The starting design is a 63-residue minibinder that has no well-defined predicted position on its target, an mRNA interferase from Actinomycetes.

Starting binder: SIENSAMVPVSILLALPIDEELKPDEKSVKKYLREELGVKEKKLTKKFVKSVVKAIKKHRAAQ

Target: MTDVPPAGAAKPPGLVRGTVCWAELDPTRGREQSGRRPVLVVAGRQYLETVTTLVIVVPVTGVERGWSNHVRLHGPHGLGRPSWAMTEQPRTLSRARLVGAAGLVDAATLHAVDRRLRDFLALA

Modelled complex:
């Protein structure tokens, strides 16, 4: 039996909700440098197992702006500085733009992100 | 052993393109799901594809 459990992503393997990845984002306009930025995977397991070419993320910033919808990352997320998930900016990215996993946030961080997303999307 | 429901999760519907050029028929939608979204063939059941077609038609009718 071929019985490897489905991985969430081709690259990086084992992509799951709560993963912090580096992503190559499009420049806004003009000449941007690499554009590698951390993102937090918020797509659920069923999405990740079904839609294998895309991922839903929120961007992560190292700049503390003090907005209540920017959720501080906790747990072994792998970023070397204080970082915040910008929950008002969910985006769908091609998985081909993911260049590597940095780590995984803790459950409390995910819960806080979920509360913000639920509020923004008017979900129950 | 319980993979019984062919329900379309809301999160998958949110990934659907708002692409006016996608024809809302089973053949076109199945091709899109396979080629653009990478949906594996074993998940591309007739019931699943029909539910996506219906969701697209409903979305366009509401505009």
């Amino acid at each position: 039996m071929t019985d490897v459990p489905p991985a969430g992503a081709a690259k990086p393997p084992g992509l799951v909700r709560g993963t912090v990845c580096w992503a190559e984002l499009d420049p806004t306009r003009g000449r941007e440098q690499s554009g590698r930025r951390p993102v937090l995977v918020v797509a659920g397991r069923q999405y990740l197992e079904t839609v294998t070419t895309l991922v839903i993320v929120v961007p992560v910033t190292g700049v503390e702006r003090g907005w209540s919808n920017h959720v501080r990352l906790h747990g072994p997320h792998g970023l070397g500085r204080p970082s915040w998930a910008m929950t008002e900016q969910p985006r769908t990215l091609s998985r081909a733009r993911l260049v590597g996993a940095a780590g995984l946030v803790d459950a409390a961080t995910l819960h806080a992100v979920d509360r913000r997303l639920r509020d923004f999307l008017a979900l129950a | 052993s319980i993979e019984n429901s062919a329900m379309v999760p809301v999160s998958i519907l949110l990934a659907l393109p708002i692409d006016e050029e996608l024809k809302p028929d089973e053949k076109s939608v199945k091709k899109y799901l396979r080629e653009e979204l990478g949906v594996k063939e074993k998940k591309l059941t007739k019931k699943f594809v029909k539910s996506v077609v219906k969701a697209i038609k409903k979305h366009r009718a509401a505009q």

Every verdict on binding here comes from a prediction of the interface, so structures and outcomes alike are computed rather than measured. Each trial modifies the best design so far, called the baseline, and is compared with it.

## Trial 1: Positions 12, 15 and 39

What happens when the binder takes Ile12→His and Val39→Gln in its loops and Ala15→Phe in its second strand, all positions with no reliable contacts? The design ranks worse. It still has no settled placement, so contacts cannot explain why.

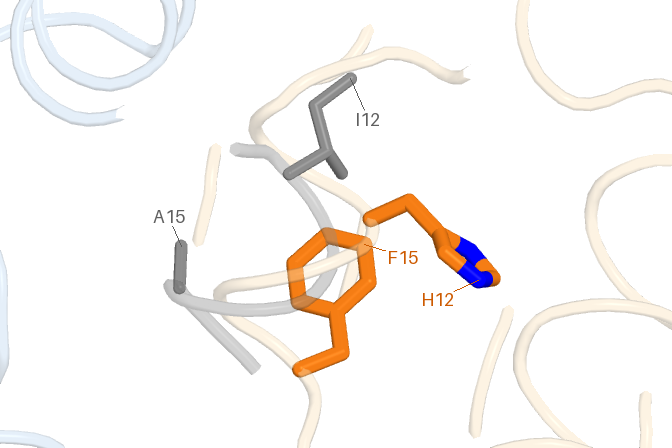
Ile12→His and Ala15→Phe, with old side chains gray and new ones orange; target residues, blue in close-ups, are too distant to appear here. These views use one predicted model apiece and draw its polar contacts as dashes; the description keeps to bonds found in a majority of the models.

## Trial 2: Two aromatic rings

Does the unplaced starting binder benefit from larger side chains, with Ala15→Trp in the second strand and Lys43→Tyr in a loop? The pair is expected to reduce affinity. Aromatic rings offer surface to bury, but no dependable interface emerges to interpret.

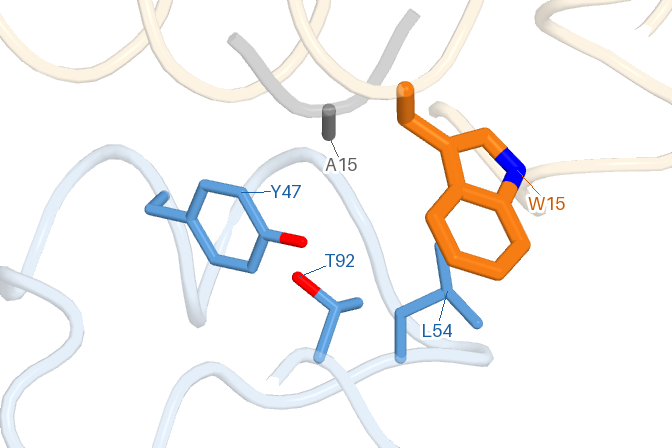
Ala15→Trp with target Tyr47, Leu54 and Thr92.

## Trial 3: Positions 12 and 36

What if the rings go elsewhere, through Ile12→Phe in a loop and Glu36→Trp in the helix, neither of which has an established partner? This variant ranks worse. Its position remains uncertain, leaving the cause unknown.

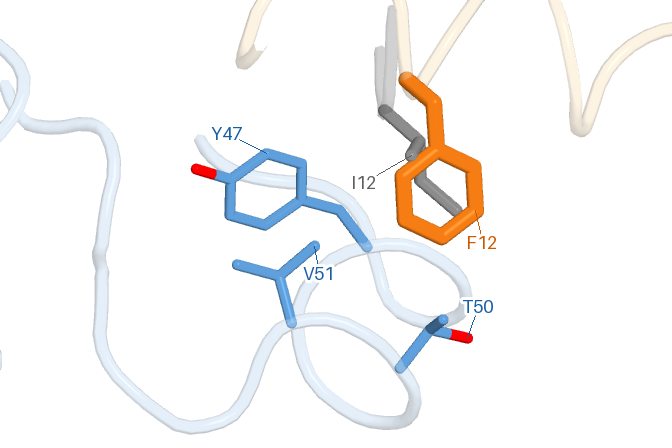
Ile12→Phe with target Tyr47, Thr50 and Val51.

## Trial 4: Proline and arginine

How does the binder respond to Ile12→Pro and Lys40→Arg, at loop positions without reliable contacts? It ranks far better and becomes the baseline, carrying both changes forward.

The binder now has a defined placement, with its Leu14 against target Gln46 and Tyr47 and its Leu37 against target Val51. Yet Pro12 makes no lasting contact, and Arg40 only grazes target Thr52. Proline restricts backbone motion and may hold the loop in a suitable shape, although neither change is tested alone.

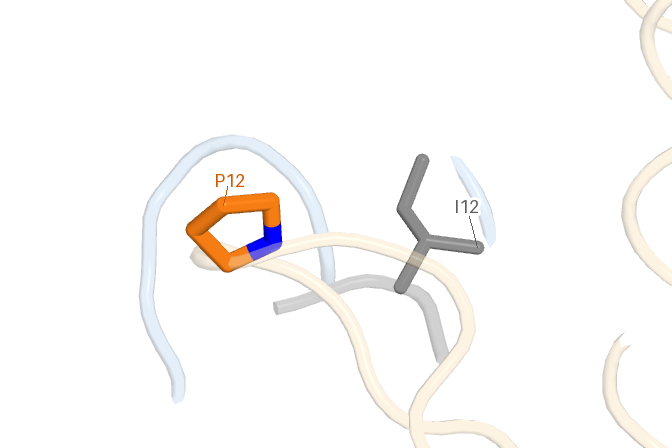
Ile12→Pro, with no target residue near enough to draw.

## Trial 5: Two leucines

Binder Leu14 rests on target Gln46 and Tyr47, while Leu37, in the helix, lies against target Val51 and hydrogen-bonds through its backbone to Thr52 and Thr53. What follows from Leu14→Pro with Leu37→Phe?

The changes are expected to reduce affinity sharply, and the binder loses its defined placement. Proline lacks the amide hydrogen used in strand pairing, and phenylalanine may fit poorly beside Val51; either could be responsible.

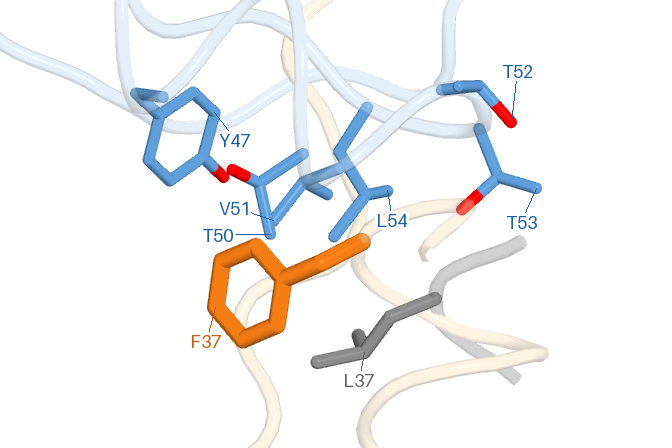
Leu37→Phe with target Tyr47 and Thr50 through Leu54.

## Trial 6: Glycine and glutamate

What do Ala15→Gly and Leu37→Glu do, given that the alanine brushes target Tyr47 and the leucine meets Val51, Thr52 and Thr53? The result ranks far worse, with no trustworthy placement. Glycine may loosen the strand, and a charged carboxylate is probably a poor partner for the nonpolar Val51.

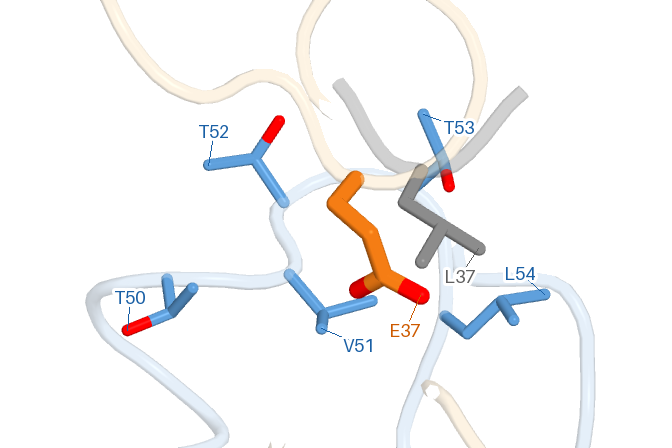
Leu37→Glu with target Thr50 through Leu54.

## Trial 7: Lysine and alanine

Does it help to lengthen the side chain near target Tyr47 with Ala15→Lys while shortening the one on Val51 with Leu37→Ala? This combination is expected to reduce affinity greatly, and the interface becomes uncertain. Alanine can make the same backbone hydrogen bonds as leucine, so lost side-chain packing is a plausible cause, though the lysine may contribute.

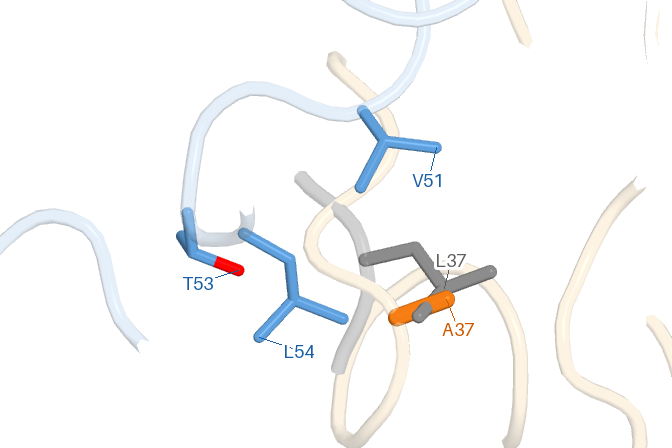
Leu37→Ala with target Val51, Thr53 and Leu54.

## Trial 8: Tryptophan and two threonines

Binder Ala15 skims target Tyr47, Leu37 sits on Val51, and Lys43 leans on Thr50. How do Ala15→Trp, Leu37→Thr and Lys43→Thr fare together? They rank far worse, and the binder can no longer be placed reliably. Threonine is shorter, more polar and less suited to a helix than leucine, which may matter, but the three effects cannot be separated.

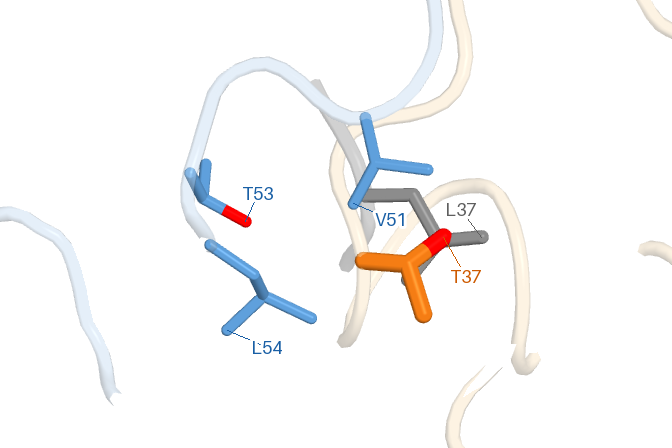
Leu37→Thr with target Val51, Thr53 and Leu54.

## Trial 9: Three positive side chains

Binder Pro9, in the first strand, has no regular partner, Leu13 lies against target Gln46, and the backbone of Glu36 hydrogen-bonds to target Thr53. What comes of Pro9→Arg, Leu13→Lys and Glu36→Arg?

The set is expected to enhance affinity, and all three changes enter the baseline. Arg9 finds no steady partner, Lys13 touches Gln46 only lightly, and Arg36 keeps the backbone bond. These contacts do not explain the gain, which might instead reflect the more positive charge or a more regular first strand.

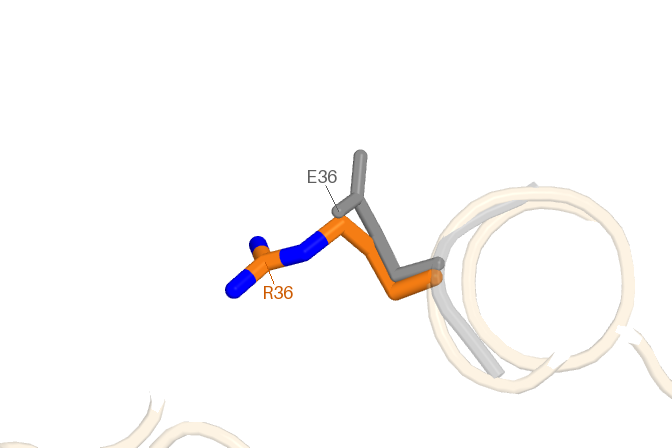
Glu36→Arg, with no target residue close enough to show.

## Trial 10: Phenylalanine and methionine

Binder Leu14 now nestles against target Gln46, Tyr47 and Thr50, while Lys43 just reaches Glu49 and Thr50. Are Leu14→Phe and Lys43→Met an improvement?

The variant ranks worse. Phe14 keeps the same partners, and Met43 settles against Thr50 but leaves Glu49. The ring may fit less comfortably than leucine, or removing a positive charge near the acidic Glu49 may carry a cost.

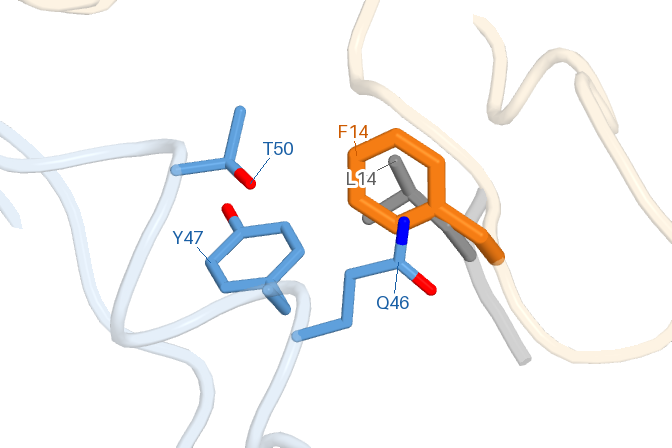
Leu14→Phe with target Gln46, Tyr47 and Thr50.

## Trial 11: Positions 11, 37 and 43

Binder Ser11 grazes target Gln46, Leu37 engages Val51 through Thr53, and Lys43 brushes Glu49 and Thr50. Where do Ser11→Ala, Leu37→Phe and Lys43→Gln leave the design? It ranks far worse and has no clear placement. Phe37 has now appeared in two large setbacks with different companions, suggesting that being hydrophobic is not enough at this position.

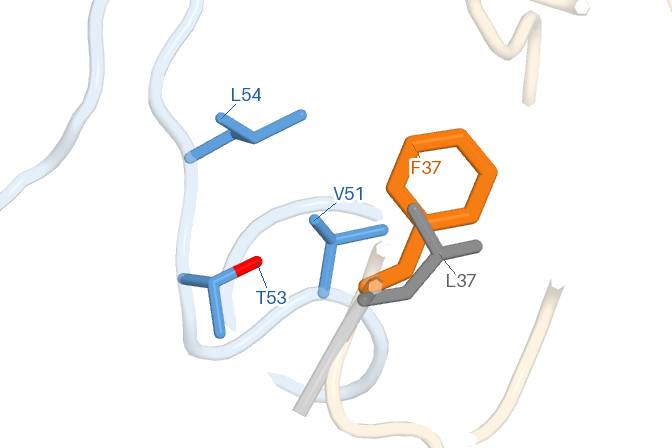
Leu37→Phe with target Val51, Thr53 and Leu54.

## Trial 12: Positions 17, 38 and 43

Binder Pro17 rests on target Tyr47, the Gly38 backbone hydrogen-bonds to Thr52, and Lys43 lightly meets Glu49 and Thr50. What is the effect of Pro17→Tyr, Gly38→Gln and Lys43→Ser?

Together they are expected to reduce affinity greatly, and no dependable interface remains. Proline often stacks well on aromatic rings, and glycine permits turns after a helix that strain other residues. Losing either feature could account for the drop.

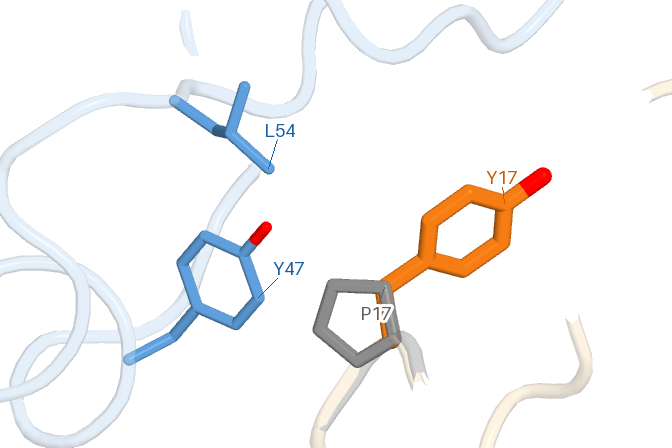
Pro17→Tyr with target Tyr47 and Leu54.

## Trial 13: Two glutamines

What happens with Met7→Gln and Lys13→Gln, when the old side chains make only glancing contact with target Tyr47 and Gln46, respectively? The design ranks far worse, and its placement dissolves. Such light contacts hardly explain so large an effect; Met7 may help support the binder's own fold.

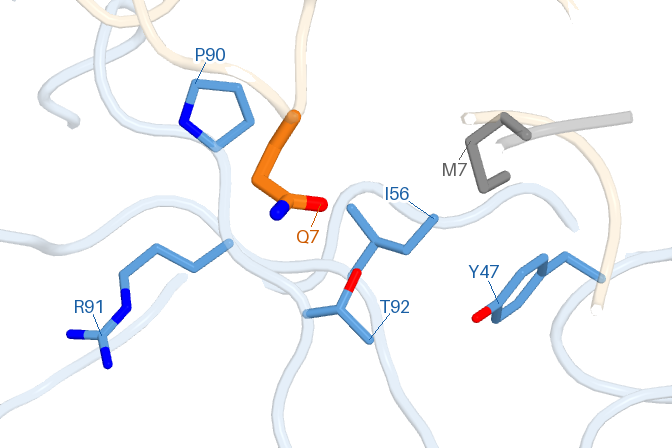
Met7→Gln with target Tyr47, Ile56, Pro90, Arg91 and Thr92.

## Trial 14: Asparagine and tyrosine

How does the interface take Leu37→Asn, at the contact with target Val51, together with Lys43→Tyr, at the edge of Glu49 and Thr50? A far worse ranking follows, with the binder's position unresolved. Asparagine branches much as leucine does but is polar, so it probably suits Val51 poorly. The tyrosine may share the blame.

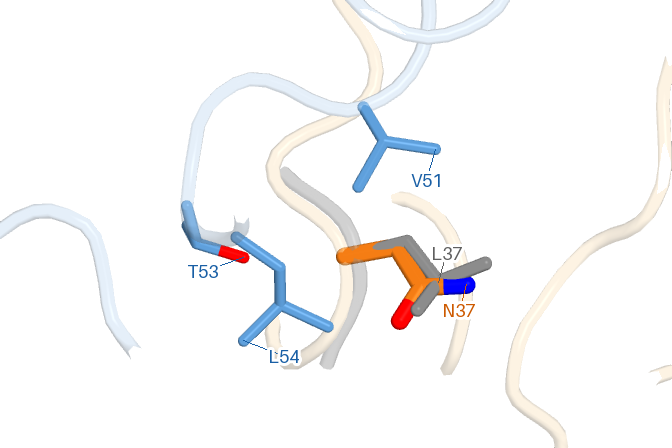
Leu37→Asn with target Val51, Thr53 and Leu54.

## Trial 15: Neighbors at 13 and 14

Binder Lys13 skims target Gln46, and Leu14 fits against Gln46, Tyr47 and Thr50. What do Lys13→Asn and Leu14→Tyr bring?

They are expected to reduce affinity by a wide margin. Asn13 retains the light touch, but Tyr14 keeps only Gln46, losing Tyr47 and Thr50. Taken with the phenylalanine in trial 10, this suggests that the site accommodates leucine better than a flat ring.

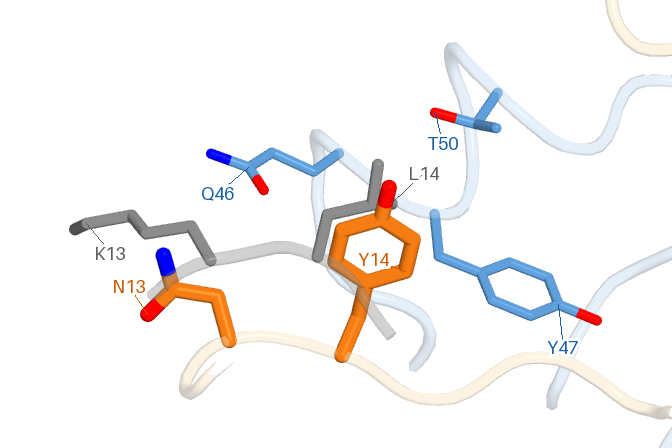
Leu14→Tyr and Lys13→Asn with target Gln46, Tyr47 and Thr50.

## Trial 16: Three light contacts

Binder Lys13, Ala15 and Arg40 just reach target Gln46, Tyr47 and Thr52, respectively. Which way do Lys13→Phe, Ala15→Ser and Arg40→Glu move the design?

It ranks worse. Phe13 sits more firmly on Gln46, Ser15 still brushes Tyr47, and Glu40 has no lasting contact. The shift toward negative charge, or the lost touch on Thr52, may outweigh the added packing.

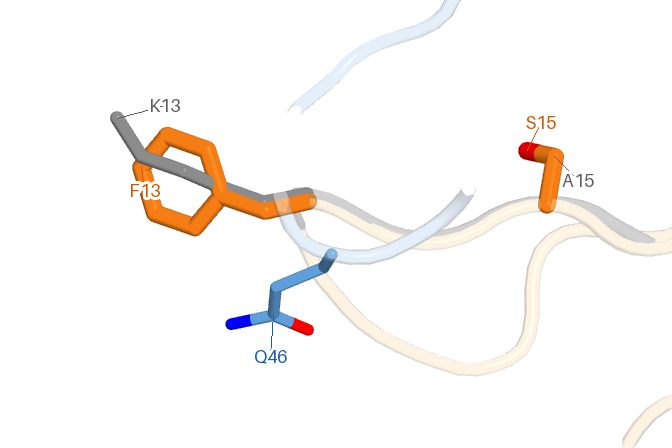
Lys13→Phe and Ala15→Ser with target Gln46.

## Trial 17: Isoleucine and leucine

Binder Leu16, in the second strand, grazes target Thr50 and Val51, while Glu20, in a loop, has no steady partner. What results from Leu16→Ile and Glu20→Leu?

The pair is expected to enhance affinity, and both changes join the baseline. Ile16 now presses against Val51, whereas Leu20 makes no consistent contact. Isoleucine branches close to the backbone and favors strands, so improved packing is a reasonable explanation, though an indirect effect of Leu20 cannot be excluded.

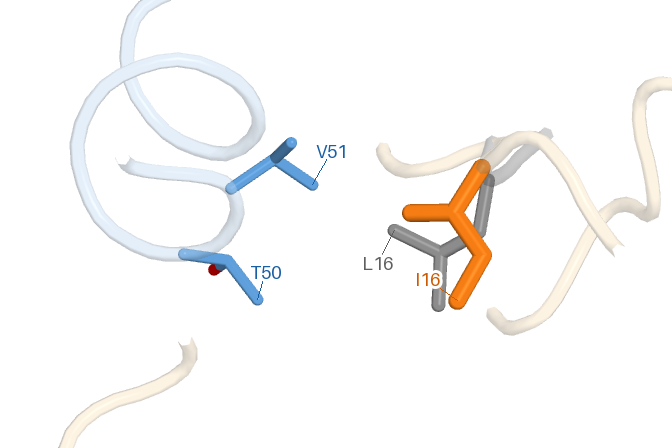
Leu16→Ile with target Thr50 and Val51.

## What the predictions favor

The best design is that of trial 17, which ranks far better than the start and has a confidently predicted interface. It carries Pro9→Arg, Ile12→Pro, Leu13→Lys, Leu16→Ile, Glu20→Leu, Glu36→Arg and Lys40→Arg.

Final binder: SIENSAMVRVSPKLAIPIDLELKPDEKSVKKYLRERLGVREKKLTKKFVKSVVKAIKKHRAAQ

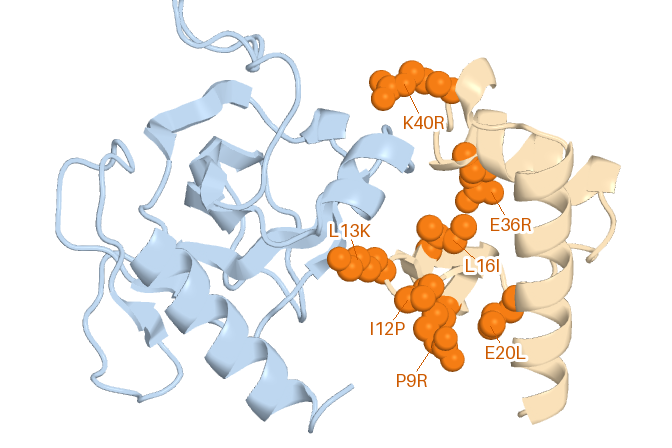
The whole final complex, with the target pale blue, the binder pale orange and side chains that differ from the start as orange spheres.

The predictions favor medium-sized nonpolar side chains against the target stretch from Gln46 to Leu54. In the binder's second strand, Leu14 covers target Gln46, Tyr47 and Thr50, Ile16 meets Val51, and Pro17 rests on Tyr47. Binder Leu37 also lies on Val51, while the backbone of Arg36, Leu37 and Gly38 hydrogen-bonds with the target loop at Thr52 and Thr53. Around this center, binder Ile2 contacts target Leu54 and Thr92, Val39 contacts Thr50, and Lys43 contacts Glu49.

Because every trial combines changes, preferences at single positions are inferences. The most consistent is for leucine at binder position 37, where smaller, polar, charged and aromatic replacements all accompany large predicted losses. The predictions also disfavor proline or an aromatic ring at 14, and the combinations that replace Met7, Ala15, Pro17, Gly38 or Lys43. They favor keeping Pro12 with Arg40, retaining the added positive charge, and preserving snug aliphatic packing beside the backbone hydrogen bonds.